# Fitting a nanobody to a DUF2019 domain-containing protein

A largely helical surface that mixes oily side chains with acidic and polar ones poses a chemical problem: a binder must shield the nonpolar groups from water without leaving charges buried and unpaired. Here that surface belonged to a DUF2019 domain-containing protein from Colwelliaceae, and the binder was a nanobody.

Target sequence: MDDFIELADLHTATDYADKNSVKNANVVADKMSEIVNSLNSSTEVEKYLSLLTHPNAGSWVAFLLADLSTISKKQKDLCIKKVKSIADGDDVNSFGAQMWLSERGF

Starting nanobody: QVKLEESGGGLVQAGGSLRLSCAASGRPSEIRGGGWFRQTPGKERELVAAISIHGDNEHYADSVKGRFTISRDNAKSTVYLQMNSLKPEDTAVYYCAAFKSFIELDYWGPGTQVTVSS

Backbone model:
């Protein structure tokens, strides 16, 4: 779980004027997806849900966990609430959240 | 993997129009949406406009609503930004970005300068 937080912090530090930094951001995003896709129990999902309030990791957790087949309805509803909160903002993640909700009929 | 290339920037008089193009190559089937960001000196990048690959969702910043139109041509893997009634405050570097996943558009073009003179 500390590895996931470090990856989220690294992605947040991306320098978009530096093309190598941007390439590394894509590698970091893939690693976060790999970690979440390896979770195979509702207990492990619950452990990661504690990060929903984390400043850098919270959005990643909400998006990545919500699509897991092992997530419970209650756990998924928490992720959807976070995604809706992001969608109400006006930053780059707000567009992603709006698209994510629209594709899923929310 | 996915490469984005912007074109259509330049110098234009206030009240004029420009059309930006963003062509995607590599793995365009992984793209779920596209958009345009802009950055002025000393400010953070702002989302200007975005569109889903299926065309059923569009988003515009309040500062450009009614003046800018985003569109897409999926056969060419290209996203367009039609900018009408340009103002000096629209002067910025405009970046095409592709939305592959849910967070922080994954792919960026190198940017194209738009300058609106009064």

All structures were computed, and every binding outcome was a prediction drawn from a modeled interface, not a measurement. Numbering is sequential along each chain and follows no antibody scheme. All mutations were in the nanobody's binding loops, CDR1 to CDR3. Each mutant was built on, and compared with, the current lead, initially the starting nanobody, which could not be placed reliably on the target.

Mutant 1. For N57V+F102S, the predicted binding verdict was unfavorable. The pair replaced a polar amide in CDR2 with a nonpolar group, and an aromatic ring in CDR3 with a hydroxyl. Neither parent nor mutant had a dependable pose, so contacts could not explain the result.

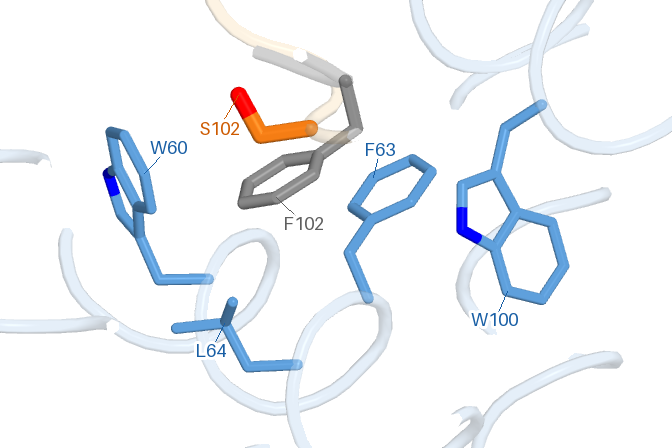
F102S is shown with target W60, F63, L64 and W100; in close-ups the old side chain is gray, the new one orange and target residues blue. These views use one predicted model apiece and draw its polar contacts as dashes; the text goes by what most predictions agree on, which may be fewer bonds.

Mutant 2. Benchmarked against the current lead, I51V ranked about equally for predicted binding. The parent had offered no reliable contacts, and the shorter CDR2 side chain only grazed target F95. The mutation was not kept.

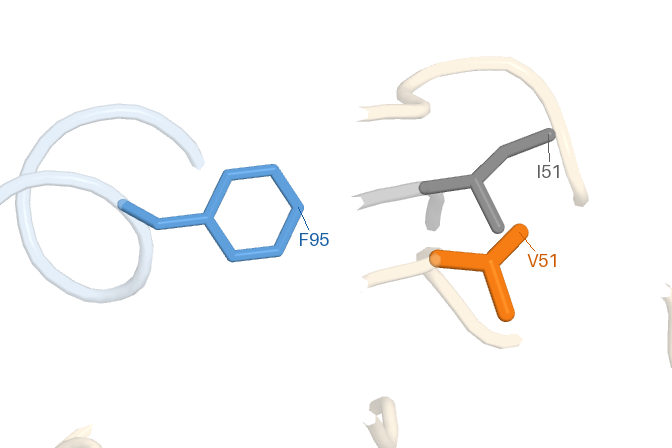
I51V is shown with target F95.

Mutant 3. The N57V+F99W mutations boosted predicted affinity. The previously unplaced nanobody now had a defined pose, with V57 in CDR2 against target F95 and Q98, and W99 in CDR3 against target F95 and M99. A nonpolar valine and a broad indole ring plausibly suited this oily patch, although neither could be credited alone. This mutant became the current lead.

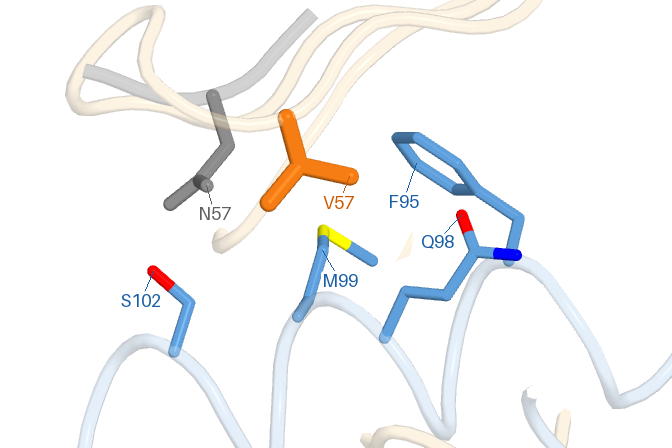
N57V is shown with target F95, Q98, M99 and S102.

Mutant 4. With A50L+D56T installed, the nanobody was predicted to be an inferior binder. In the lead's CDR2, A50 had rested on target F95 and D56 had hydrogen-bonded to target S102, whereas the mutant's placement was uncertain. Crowding by leucine or loss of the aspartate could have contributed.

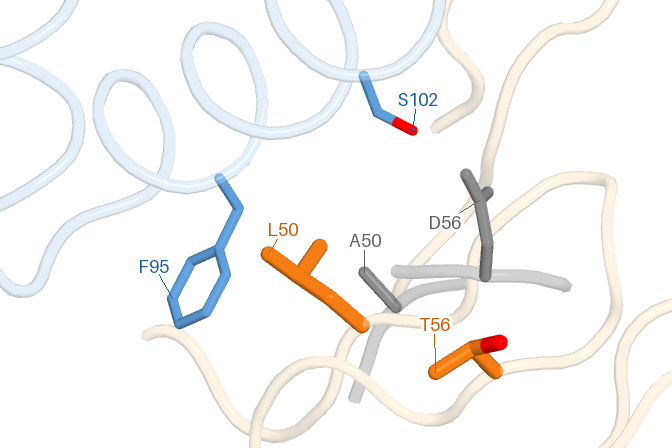
A50L+D56T is shown with target F95 and S102.

Mutant 5. After G33D, modeled binding deteriorated. G33 in CDR1 had lightly brushed target M99, and with aspartate no reliable pose remained. Glycine has no side chain and allows unusual backbone angles, so the position may have needed its smallness or its flexibility.

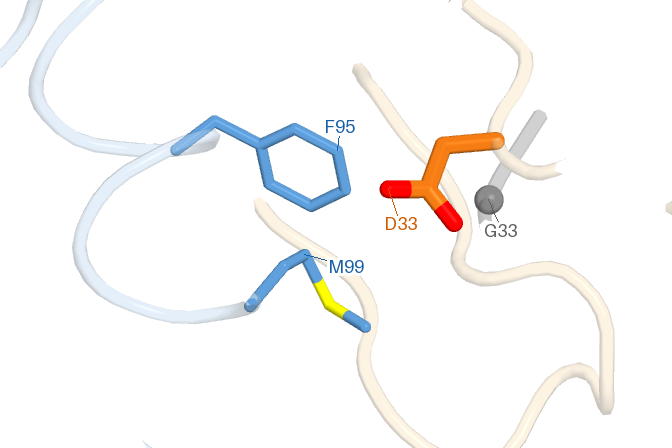
G33D is shown with target F95 and M99.

Mutant 6. Per the model, R32K+G33D probably impaired recognition of the target. In CDR1, R32 had formed a salt bridge with target E103 while G33 lay near target M99; the mutant could not be positioned with confidence. Lysine kept the positive charge, but because G33D was already unfavorable alone, its own effect remained unknown.

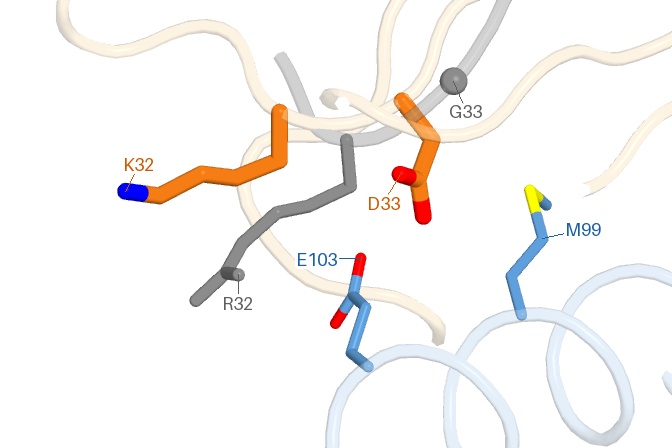
R32K+G33D is shown with target M99 and E103.

Mutant 7. For S52D+F102R, the computed verdict was unfavorable. S52 in CDR2 had sat against target M99, and F102 in CDR3 against target F63, G96, M99, W100 and E103. No convincing pose survived. Both mutations brought charge to largely nonpolar surroundings, where shedding water would likely be costly.

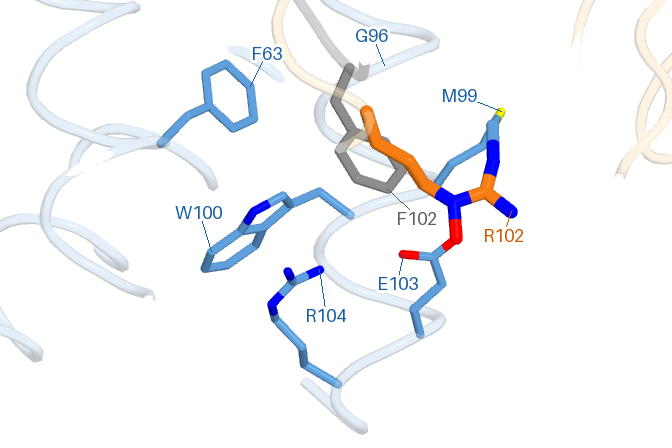
F102R is shown with target F63, G96, M99, W100, E103 and R104.

Mutant 8. Compared with the current lead, R32L ranked lower for predicted binding. Leucine could not reproduce the salt bridge from this CDR1 arginine to target E103, and the pose became uncertain. The result suggested that arginine's charge or reach was useful there.

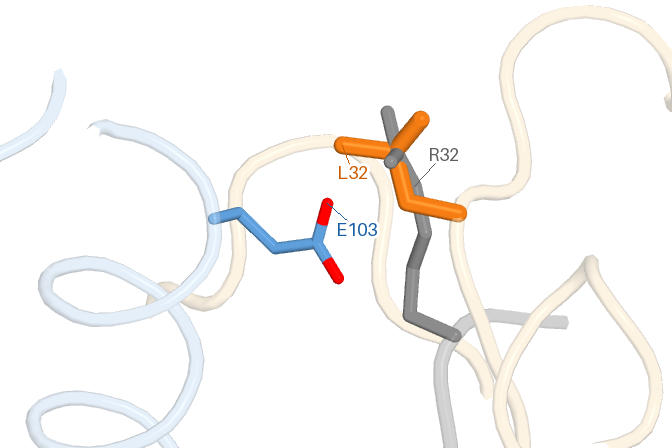
R32L is shown with target E103.

Mutant 9. The G33W mutation compromised predicted affinity. The largest side chain replaced the CDR1 glycine that had skimmed target M99, and the nanobody lost its defined placement. Since an aromatic ring and an acid both fared poorly, charge alone seemed an unlikely explanation.

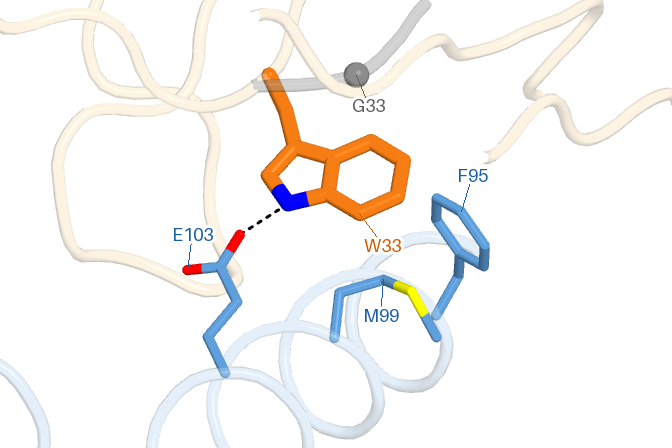
G33W is shown with target F95, M99 and E103.

Mutant 10. Carrying S52I, the nanobody was expected to be a weaker binder. The CDR2 serine had fitted against target M99, but isoleucine yielded no trustworthy pose. Although isoleucine is chemically compatible with methionine, the position may have required a small residue or serine's hydroxyl.

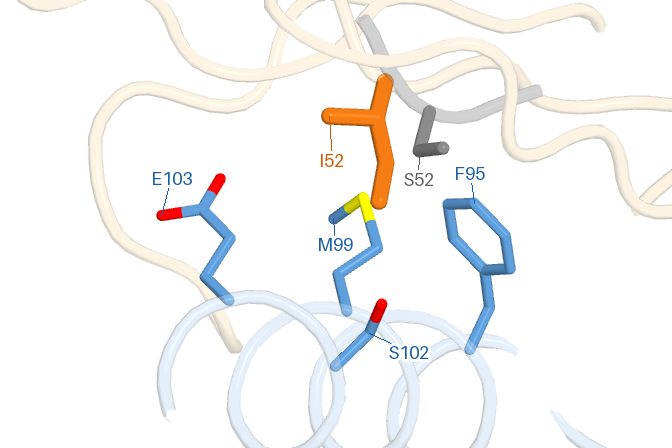
S52I is shown with target F95, M99, S102 and E103.

Mutant 11. Predicted binding deteriorated after G33L. Glycine's glancing contact with target M99 again gave way to an unresolved pose. Acidic, aromatic and aliphatic replacements had now each lost ground, supporting the inference that this CDR1 position had little room or needed glycine's backbone freedom.

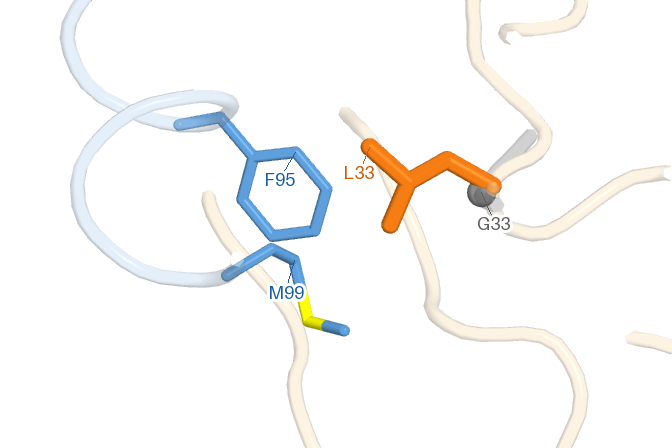
G33L is shown with target F95 and M99.

Mutant 12. According to the model, A50V probably left recognition about the same. This CDR2 position still met target F95. Nanobody F37 and L105 gained contact with target V92, and nanobody L47 with target F95, but nanobody V57 and W99 lost their hold on that same ring. Packing appeared to be redistributed without net benefit, and the mutation was not kept.

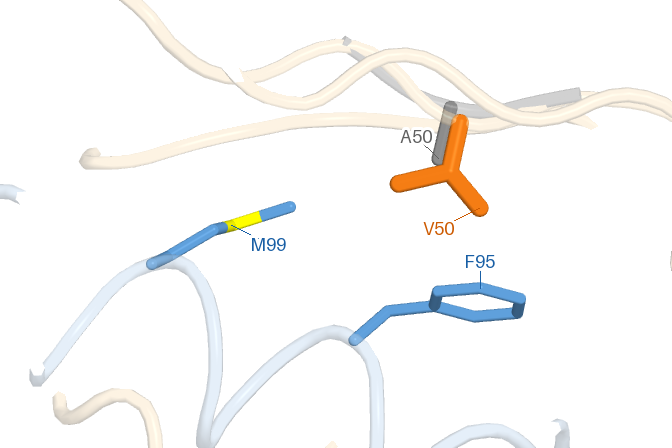
A50V is shown with target F95 and M99.

Mutant 13. For G33L+D56F, the predicted verdict was strongly unfavorable. G33 had bordered target M99 and D56 had hydrogen-bonded to target S102; the mutant had no credible pose. The drop exceeded that of G33L alone, suggesting that a bulky ring at CDR2 position 56 added a penalty in this background.

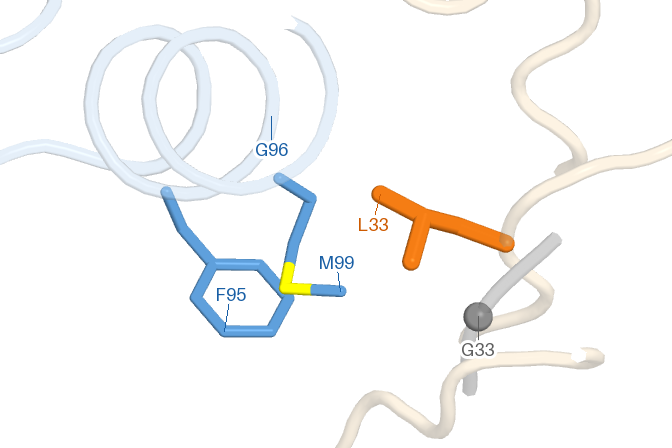
G33L is shown with target F95, G96 and M99.

Mutant 14. Set against the current lead, G55V ranked higher for predicted binding. The CDR2 glycine had made no consistent contact, whereas valine lay against target S102 and E103. Nanobody R32 also gained contact with target M99, and framework F37 and L47 with target V92. The added packing apparently outweighed the loss of the hydrogen bond from nanobody D56 to target S102. This mutant became the current lead.

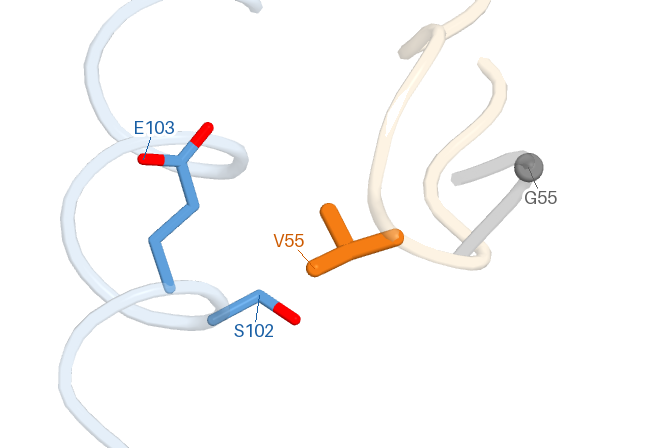
G55V is shown with target S102 and E103, with the old binder laid onto the new pose.

Mutant 15. The I51F+H54N mutations severely compromised predicted affinity. In CDR2, I51 had only grazed target F95, and H54 target E103, yet the mutant could not be placed reliably. Such faint contacts did not explain so large a loss; a change in loop shape was one possibility.

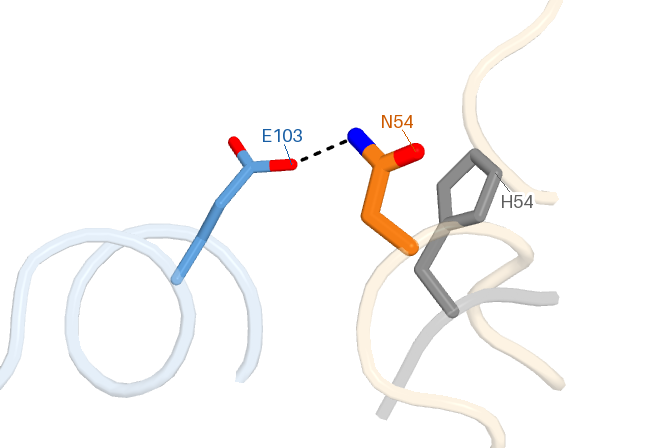
H54N is shown with target E103.

Mutant 16. With I51G+F102L installed, the nanobody was predicted to be a far poorer binder. I51 had brushed target F95, while F102 had contacted target F63, G96, M99, W100, E103 and R104. The mutant's pose was indeterminate. Glycine may have removed internal support for CDR2, or leucine may have fitted poorly in CDR3, but the effects were not separated.

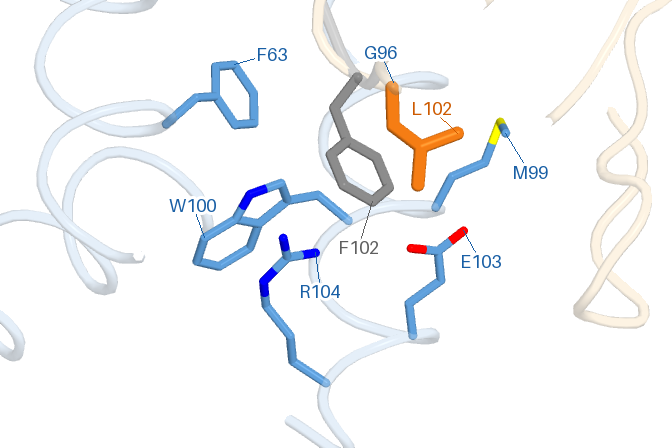
F102L is shown with target F63, G96, M99, W100, E103 and R104.

Mutant 17. After I103L, modeled binding improved. The CDR3 isoleucine had touched target W60 and F63; leucine kept both and also reached target S59 and N93, although nanobody R32 lost its packing against target M99. Because the two side chains are isomers, the gain probably came from shape, with leucine branching farther from the backbone. This mutant became the current lead.

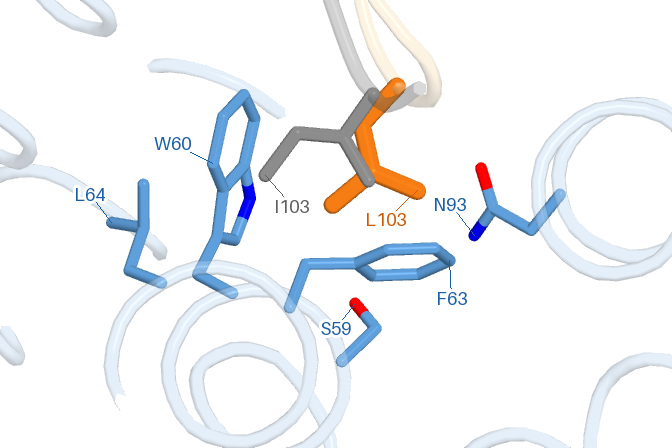
I103L is shown with target S59, W60, F63, L64 and N93.

Mutant 18. Per the model, F102A+D106E enhanced recognition of the target. In CDR3, A102 retained contact with target F63, G96 and W100 but gave up target M99 and E103. E106 still lay against target N26, without the hydrogen bond that D106 had made. Meanwhile, nanobody R32 and V57 gained contact with target M99. Removing the ring may have let them settle closer, but neither mutation was tested alone. Both were kept.

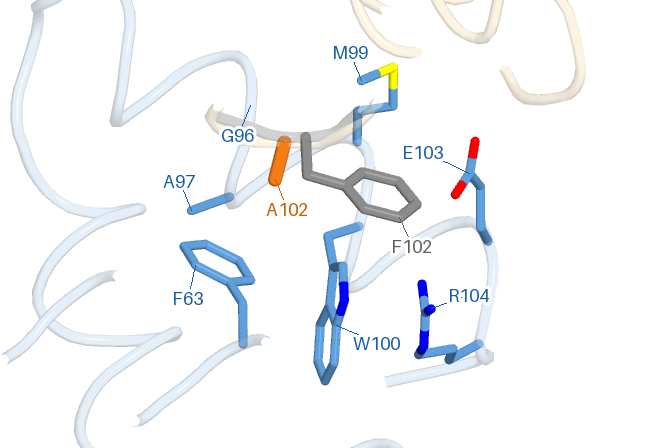
F102A is shown with target F63, G96, M99, W100 and E103.

Mutant 18 was the best design overall. It carried G55V+N57V+F99W+F102A+I103L+D106E, had a confidently modeled interface, and ranked far above the start for predicted binding.

Final nanobody: QVKLEESGGGLVQAGGSLRLSCAASGRPSEIRGGGWFRQTPGKERELVAAISIHVDVEHYADSVKGRFTISRDNAKSTVYLQMNSLKPEDTAVYYCAAWKSALELEYWGPGTQVTVSS

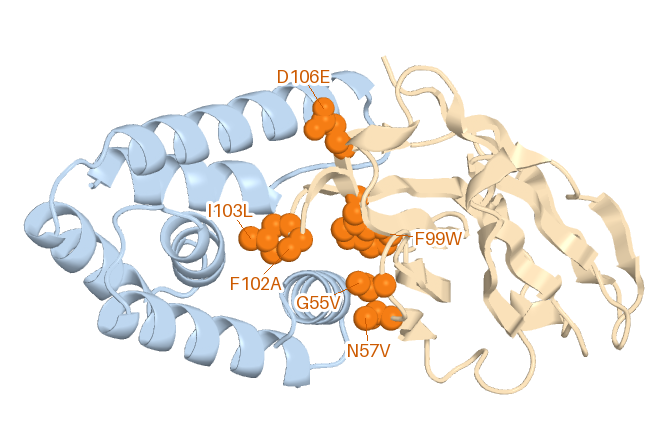
The final complex is shown with the target pale blue, the binder pale orange and side chains that differ from the start as orange spheres.

The predictions favored well-fitted nonpolar cover for the target helix bearing V92, F95 and M99. Nanobody V57 and W99, introduced together, supplied much of it, alongside L47, A50 and L105. They also favored valine at nanobody position 55, against target S102 and E103, and leucine at nanobody position 103, against the rings of target W60 and F63. Alanine sufficed at nanobody position 102, at least when paired with E106. Framework R45 and W108 extended the interface to target Y16, while nanobody E104 lay near the like charge of target D30, but none of these positions was varied.

The predictions also favored keeping nanobody G33, a small S52, and R32, whose final contact was with target M99. Changes to avoid were a side chain at position 33, bulk at 52 and leucine at 32. Large size changes at 51, replacement of D56, and charge at 52 or 102 were also suspect, though they appeared only in paired mutations. Overall, the modeled target rewarded hydrophobic side chains only where their size and shape appeared to fit.